The target was glycerol dehydratase from Eubacteriales Family XIII. Incertae Sedis, possibly a single domain of it. Its binding site combined strand and loop residues with one helix residue, mixing aromatic and aliphatic side chains with charged ones. The effects on binding described here are presumably sensible estimates, but both structures and outcomes came from a prediction model, and nothing was measured.

Target sequence: MLISEGSKPAIMIHVNEKFGGENILDQICHGIEEEGIPYEVKVVNGRDHIAMAYEACQTSRLGVGIGITEGYIALHYEKLEAESPLFCISTHEDMEKIRSMGTNGARLVKRMPFKNLRE

Starting binder, a 93-residue miniprotein: SHKELAKKAVEEFLSLQKDGRGVLRVNFDDGSIFTLQVPILNLDELTEETEEVTMLAKIRYNGQTSAAILKRPKDADYKDYVKAFVDEVFDAQ

The predicted pose of the binder on its target:
């Protein structure tokens, strides 16, 4: 018998304790939902969005993690080096780009082309 | 040029690759940095019957990250696919 972590496969989203439930989280979650991939949100005691995303992707059974702080969002993948997330943007970007961080997390799971974040 | 230096380093890095592991880092004289990672996404699912390999290619250069999902036939030279992506990133600069 294999003992799992007790959770289903999901993209893991870590938000720090000071994050006040902004529209940012809702937009990221909507991006994931539109692609049909399960996710889980956990409040954590961290301040570094990259480290938070890395821990999330290491915990995720899908290997994909998102870290959200007041200032920044990181999307990470379990096989990338810890210091080098897949994508990182400011929370001051427009809401379409913020939503695309969730979308791209799901597209990584589905192995589909990413939405462009540069524009 | 940074492009030619990066492409030479990429060719050598890819020639040493076995499992899509590692990070190529090129430090230019002006302090700028080019990095490349190419993990194999379906590595754990590969069998003798697998016909397609799926890779994540990630480049960071000039403060920007470019990433793509690259799907190639198992017996194709993956270096051609990665080099094409490198060309795209530099051409977009």
């Amino acid at each position: 018998m294999l003992i799992s972590e007790g959770s289903k496969p999901a993209i893991m989203i870590h938000v720090n304790e000071k994050f006040g439930g902004e529209n940012i989280l809702d937009q990221i979650c909507h991006g994931i939902e539109e692609e049909g991939i399960p996710y889980e949100v956990k409040v954590v005691n961290g301040r570094d969005h990259i480290a938070m995303a890395y821990e999330a992707c290491q915990t995720s059974r899908l290997g994909v993690g998102i870290g959200i702080t007041e200032g920044y969002i990181a999307l990470h993948y379990e096989k990338l080096e810890a210091e080098s997330p897949l994508f990182c943007i400011s929370t001051h970007e427009d809401m379409e780009k913020i939503r695309s961080m969730g979308t791209n997390g799901a597209r990584l799971v589905k192995r589909m082309p990413f939405k462009n974040l540069r524009e | 040029s940074h492009k030619e230096l990066a492409k030479k380093a990429v060719e050598e890095f890819l020639s040493l690759q076995k499992d899509g592991r590692g990070v190529l880092r090129v430090n230019f004289d002006d302090g700028s940095i080019f990095t490349l990672q190419v993990p194999i996404l379906n590595l754990d699912e590969l069998t003798e019957e697998t016909e397609e390999v799926t890779m994540l290619a990630k480049i960071r250069y000039n403060g920007q990250t470019s990433a793509a999902i690259l799907k190639r036939p198992k017996d194709a030279d993956y270096k051609d696919y990665v080099k094409a992506f490198v060309d795209e990133v530099f051409d977009a600069q």

The binder faced the site with four strands and a loop. Its Val23, Gln37, Pro39 and Ile40 lined the target stretch from Lys79 to Glu81, while Leu41, Leu56, Ala67 and Ile69 together covered target Tyr77, Leu80, Leu86, Phe87, Leu108 and Phe114. Binder Lys58 hydrogen-bonded to the backbone of target Ser84 and Pro85, and Glu45, Thr54 and Lys71 surrounded target Arg111.

Each trial was built on and compared with the template, the best design up to that point, and its changes were discarded unless noted. Below, residues numbered 71 or lower belong to the binder, and those numbered 77 or higher to the target.

Trial 1 changed leucine 56 to isoleucine and isoleucine 69 to valine, and predicted affinity fell sharply. Leu56 had reached target Tyr77, Leu80, Leu86 and Phe114, whereas isoleucine, which branches closer to the backbone, reached only Leu86. The shorter Val69 kept Phe114 but lost Arg111. Both changes thinned the nonpolar packing, a likely cause of the loss.

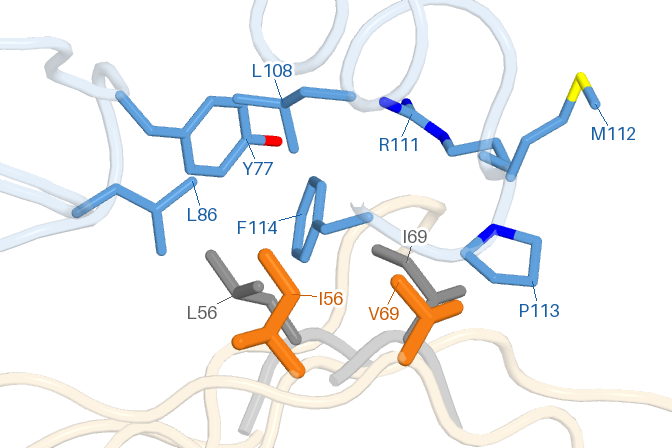
Leucine 56 to isoleucine and isoleucine 69 to valine near target Tyr77, Leu86, Arg111 and Phe114, with old side chains gray, new ones orange and target residues blue. Each close-up shows one of several predicted models, with close polar atoms joined by dashes; the text goes by what most predictions agree on, which may be fewer bonds.

In trial 2, glutamine 37 to threonine with leucine 56 to isoleucine lowered computed binding. Gln37 had rested on target Leu80 and Glu81 and hydrogen-bonded to the Glu81 backbone; the shorter threonine made no lasting contact. Ile56 only grazed Leu86 and Leu108. The binder shifted, and new packing by Ile40 on Tyr77 and Leu80 apparently did not compensate.

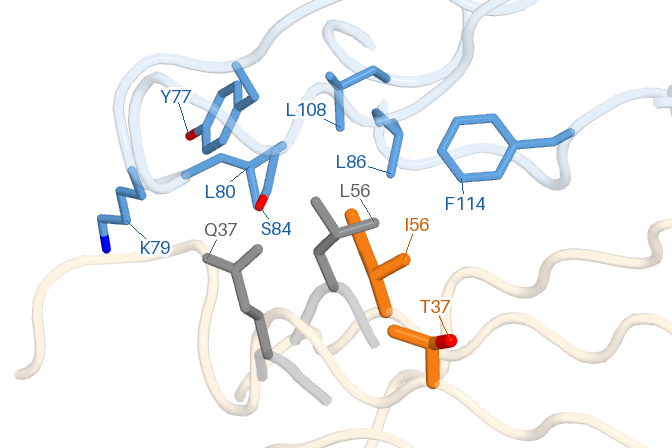
Leucine 56 to isoleucine and glutamine 37 to threonine, with target Tyr77, Leu80, Leu86 and Phe114.

Trial 3 combined valine 23 to tyrosine, alanine 67 to valine and isoleucine 69 to methionine, for a large predicted loss. Tyr23 still lay against target Glu81, while Val67 added Leu86 and Met69 added Met112 to the existing contacts. Those gains did not explain the result. The extra bulk may have disturbed the fit, since hydrogen bonds from Leu41 to Arg111 and from Lys58 to the Ser84 backbone disappeared.

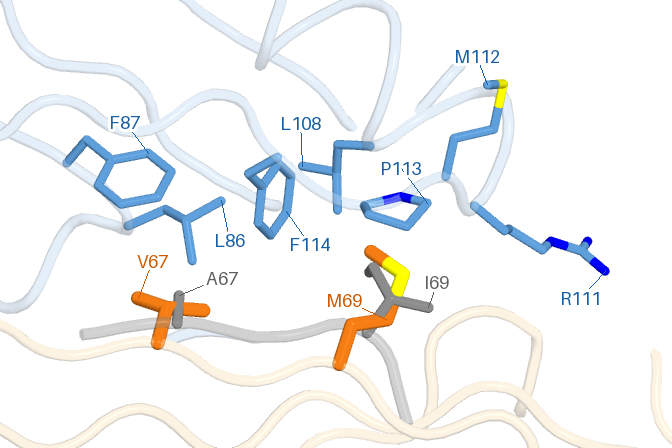
Isoleucine 69 to methionine and alanine 67 to valine, with target Leu86, Phe87, Met112 and Phe114.

Leucine 56 to methionine and alanine 67 to proline, in trial 4, were predicted to diminish binding greatly. Met56 kept three of leucine's partners but lost target Phe114, and Gln37 lost its bond to the Glu81 backbone. Pro67 added Leu86, but proline has no backbone NH to donate and may have distorted its strand.

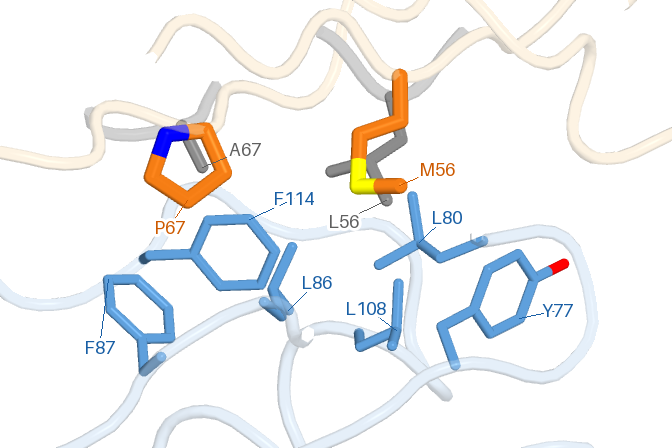
Leucine 56 to methionine and alanine 67 to proline, with target Leu80, Leu86, Phe87 and Phe114.

With leucine 41 to isoleucine and asparagine 42 to phenylalanine in trial 5, computed binding went far down. Leu41 had packed against target Tyr77, Leu108 and Arg111 and bonded to Arg111 through its backbone. Ile41 traded all this for a backbone bond to Lys79, while Ile40 lost its own. Phe42 leaned on Arg111, which asparagine had only brushed, but that seemed a poor substitute.

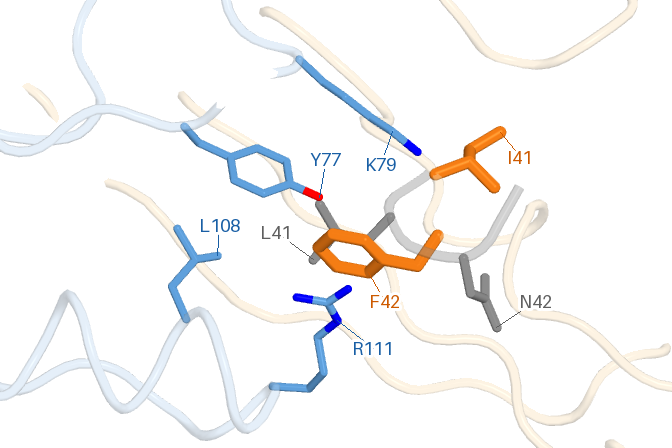
Leucine 41 to isoleucine and asparagine 42 to phenylalanine near target Tyr77, Lys79, Leu108 and Arg111, with the old binder laid onto the new pose.

Trial 6 changed leucine 41 to phenylalanine, glutamine 64 to serine and isoleucine 69 to tryptophan, and predicted affinity fell. Phe41 left leucine's partners for target Lys79. Trp69 extended its packing to Leu108 and Met112, yet the hydrogen bonds from Ile40 to Lys79 and from Lys71 to Arg111 vanished, perhaps because two large rings crowded the site. Position 64 remained marginal, hardly reaching Arg118.

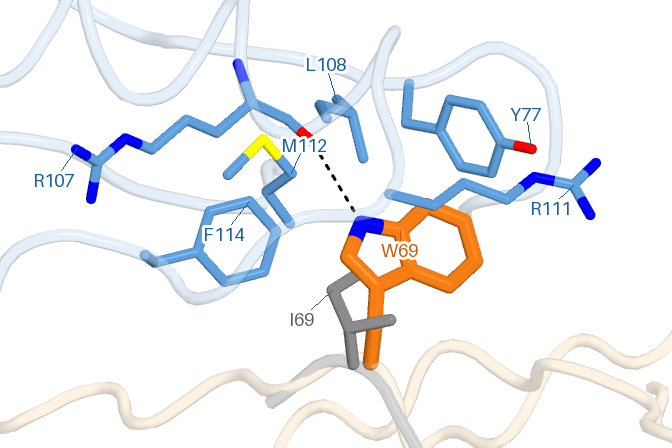
Isoleucine 69 to tryptophan, with target Leu108, Arg111, Met112 and Phe114.

Trial 7, with glutamate 45 to serine, leucine 56 to isoleucine and lysine 71 to aspartate, was inferior by the score. Ser45 gave up the salt bridge to target Arg111, and Asp71 formed one in place of lysine's bond to the Arg111 backbone. Ile56 again held only Leu86. The binder moved, gaining backbone pairing with Leu117 and Glu119 but loosening its hold on Lys79 through Glu81.

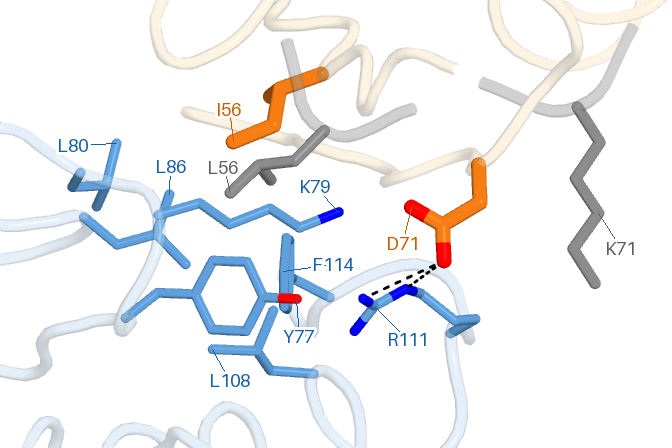
Leucine 56 to isoleucine and lysine 71 to aspartate, with target Leu86, Arg111 and Phe114.

Trial 8 changed lysine 8 to glutamate and alanine 9 to glycine, and predicted affinity rose. Both positions lay in the binder's first helix, without steady target contact before or after. Leu56 newly reached target Leu108, which suggested a small adjustment of the fold, though the contacts offered no direct explanation. Both changes entered the template.

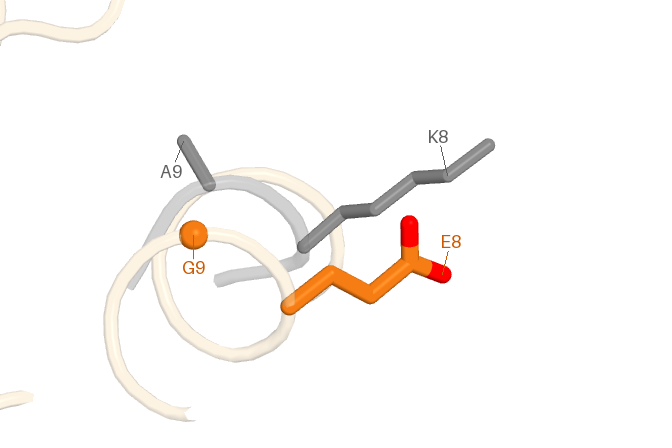
Lysine 8 to glutamate and alanine 9 to glycine, with no target residue close enough to be drawn.

In trial 9, leucine 41 to phenylalanine and lysine 58 to aspartate brought a steep predicted loss. This time Phe41 retained the packing on target Tyr77, Leu108 and Arg111, but its backbone bond to Arg111 and the Glu45 salt bridge were gone. Asp58 touched Leu86 and lost lysine's bonds to the Ser84 and Pro85 backbone, plausibly because a carboxylate cannot donate to carbonyl oxygens.

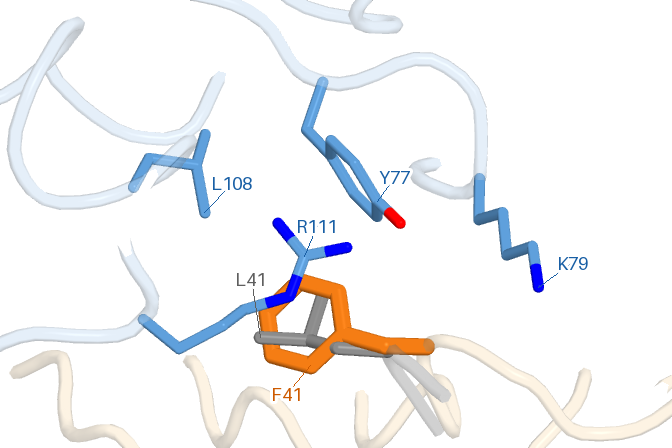
Leucine 41 to phenylalanine, with target Tyr77, Lys79, Leu108 and Arg111.

Threonine 35 to glutamate, proline 39 to alanine and threonine 47 to aspartate, in trial 10, were predicted to boost binding. Unlike threonine, Glu35 reached the target, bonding to Ser84 despite sitting near the like charge of Glu81. Ala39 kept Lys79 and released Leu80, while position 47 stayed out of contact. Binder Asp19 and Arg21 gained hydrogen bonds to Lys79. Removing proline may have let the sheet settle against that loop, but no change was tested alone. All three joined the template.

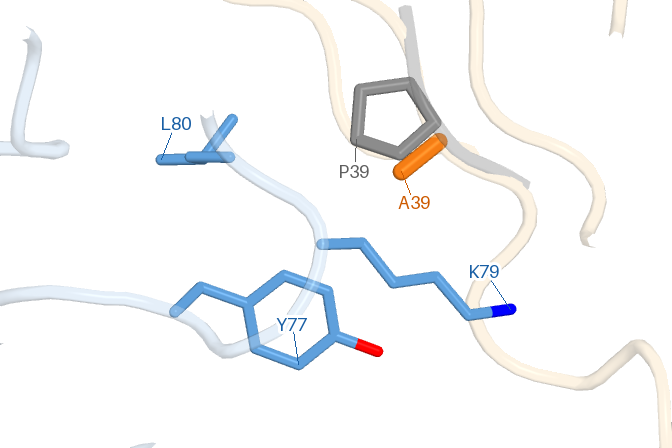
Proline 39 to alanine, with target Tyr77, Lys79 and Leu80.

Trial 11 changed arginine 21 to valine, leucine 41 to valine and isoleucine 69 to glutamine, and computed binding went down. Val21 lost arginine's packing and hydrogen bond with target Lys79, and Asp19 let go too. Val41 no longer reached Leu108, and its backbone bond moved from Arg111 to Tyr77. Gln69 added bonds to the Arg107 and Met112 backbone, apparently too little to offset these losses.

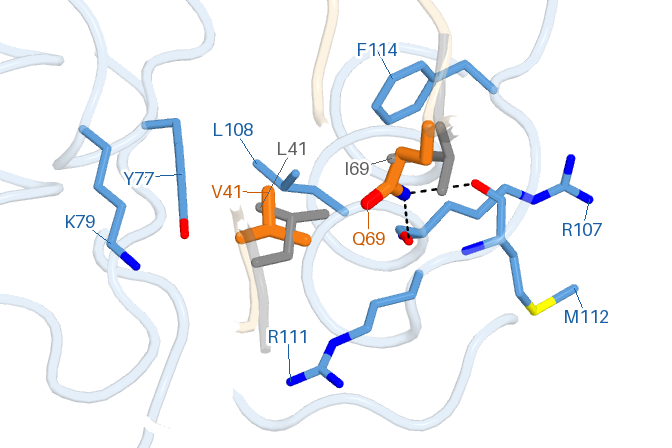
Isoleucine 69 to glutamine and leucine 41 to valine, with target Tyr77, Arg107, Leu108 and Arg111.

Predicted affinity dropped heavily in trial 12, after aspartate 19 to tryptophan, glutamate 35 to tyrosine and leucine 56 to tryptophan. The binder could no longer be placed reliably, so its new contacts were unknown. Rings had replaced two residues bonded to target Lys79 and Ser84, and tryptophan was probably too large for the hydrophobic cluster around position 56.

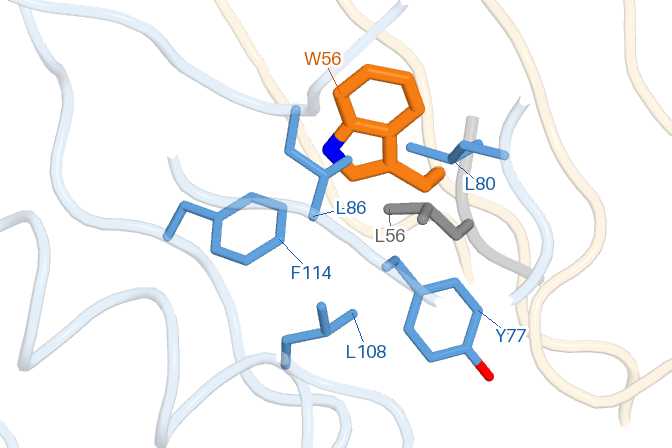
Leucine 56 to tryptophan, with target Tyr77, Leu80, Leu86, Leu108 and Phe114.

Trial 13, carrying glutamate 35 to asparagine, glutamate 45 to arginine and lysine 58 to serine, was far inferior by the score. Asn35 lost target Ser84, and Arg45 replaced the salt bridge to Arg111 with a like charge that made no steady contact. Ser58 merely skimmed Leu86, seemingly too short for lysine's bonds to Ser84 and Pro85. Asp19 and Arg21 also lost Lys79.

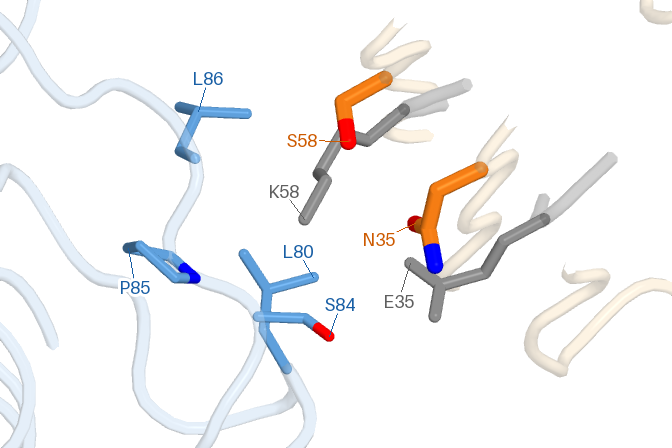
Lysine 58 to serine and glutamate 35 to asparagine, with target Ser84, Pro85 and Leu86.

Glutamate 45 to lysine and lysine 58 to glutamine gave a predicted loss in trial 14. Again a positive residue at 45 forfeited the bridge to target Arg111, and the template's salt bridge from Arg25 to Glu81 also broke. Gln58 lost Ser84 but bonded to the Pro85 and Leu86 backbone. Its length and donor group may explain why this loss was milder than those involving aspartate or serine there.

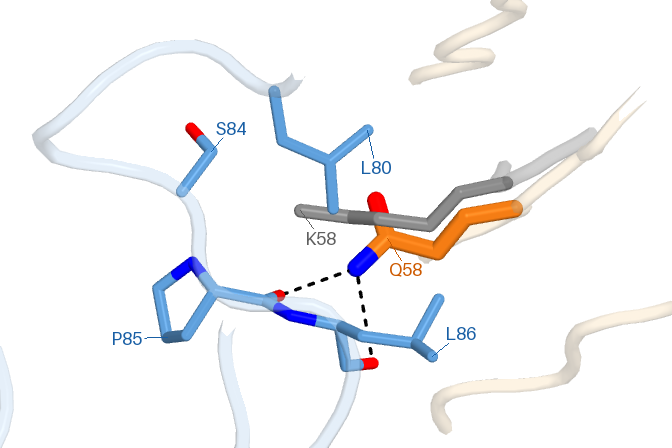
Lysine 58 to glutamine, with target Ser84, Pro85 and Leu86.

Trial 15 changed leucine 41 to glutamate, alanine 67 to phenylalanine and alanine 68 to lysine, and computed binding plunged. No dependable pose emerged. Possible causes were a charge placed against target Tyr77 and Leu108, and a ring where a methyl group had fitted against Phe87 and Phe114. Ala68 had scarcely met Phe114.

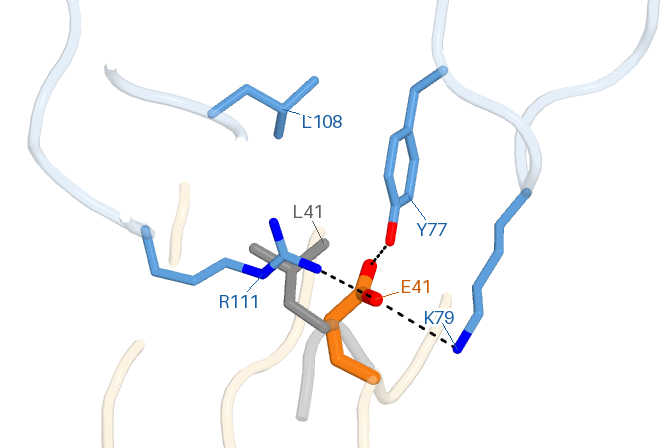
Leucine 41 to glutamate, with target Tyr77, Lys79, Leu108 and Arg111.

In trial 16, isoleucine 40 to methionine and leucine 56 to tryptophan were predicted to diminish binding severely. The binder's placement was again uncertain. Ile40 had bonded to target Lys79 through its backbone, which methionine could also do in principle, so the oversized Trp56, shared with trial 12, was the likelier cause.

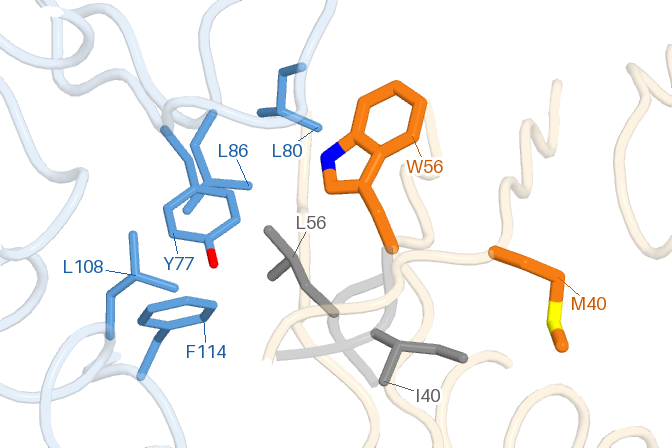
Leucine 56 to tryptophan and isoleucine 40 to methionine, with target Tyr77, Leu80, Leu86 and Phe114.

Trial 17 changed arginine 25 to isoleucine and isoleucine 40 to leucine, and predicted affinity fell a long way. Leu40 preserved the backbone bond to target Lys79, whereas Ile25 lost the salt bridge to Glu81. That bridge was the clearest casualty, although an effect of Leu40 on the binder's fold could not be excluded.

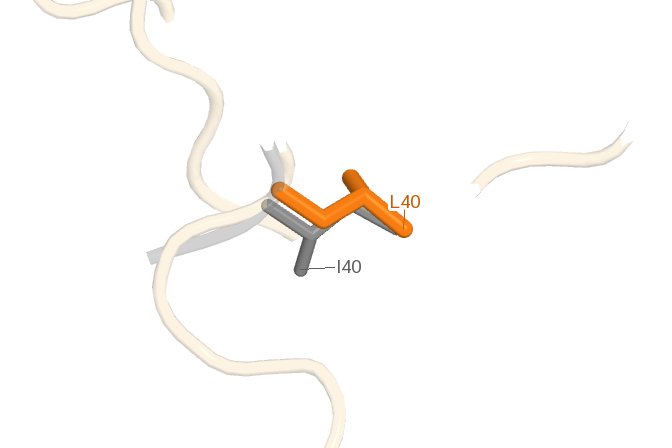
Isoleucine 40 to leucine, with no target residue close enough to be drawn.

The best design overall came from trial 10. It carried Glu8, Gly9, Glu35, Ala39 and Asp47, had a confidently modelled interface, and far exceeded the starting binder in predicted affinity.

Final sequence: SHKELAKEGVEEFLSLQKDGRGVLRVNFDDGSIFELQVAILNLDELDEETEEVTMLAKIRYNGQTSAAILKRPKDADYKDYVKAFVDEVFDAQ

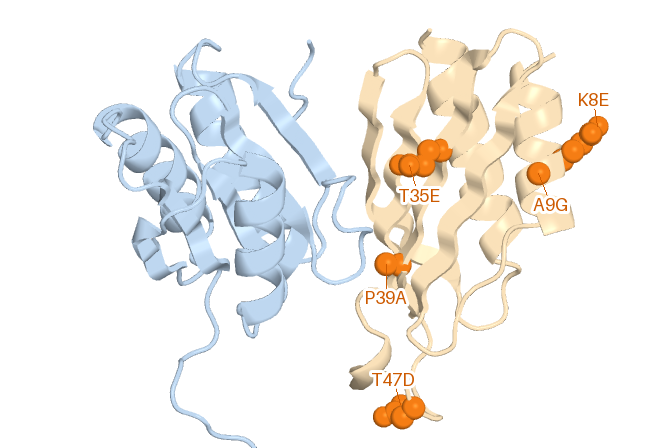
The whole final complex, with the target pale blue, the binder pale orange and side chains that differ from the start as orange spheres.

Since changes always came in groups, preferences at single positions remained inferences. The predictions favored leucine at binder positions 41 and 56 against the target's hydrophobic patch of Tyr77, Leu80, Leu86, Leu108 and Phe114, with a small alanine at 67 and isoleucine at 69 beside Phe114. Around that center they favored Glu45 opposite target Arg111, Arg25 opposite Glu81, and long hydrogen-bond donors at 21, 37 and 58 to reach the loop backbone from Lys79 to Pro85. Glu35 and Ala39 suited this edge, as did backbone bonds from Asp19 and Ile40 to Lys79. They disfavored beta-branched or aromatic residues at 41 and 56, more bulk at 67, positive charge at 45 and short side chains at 58, and added contacts did not pay when the existing packing or hydrogen bonds were lost.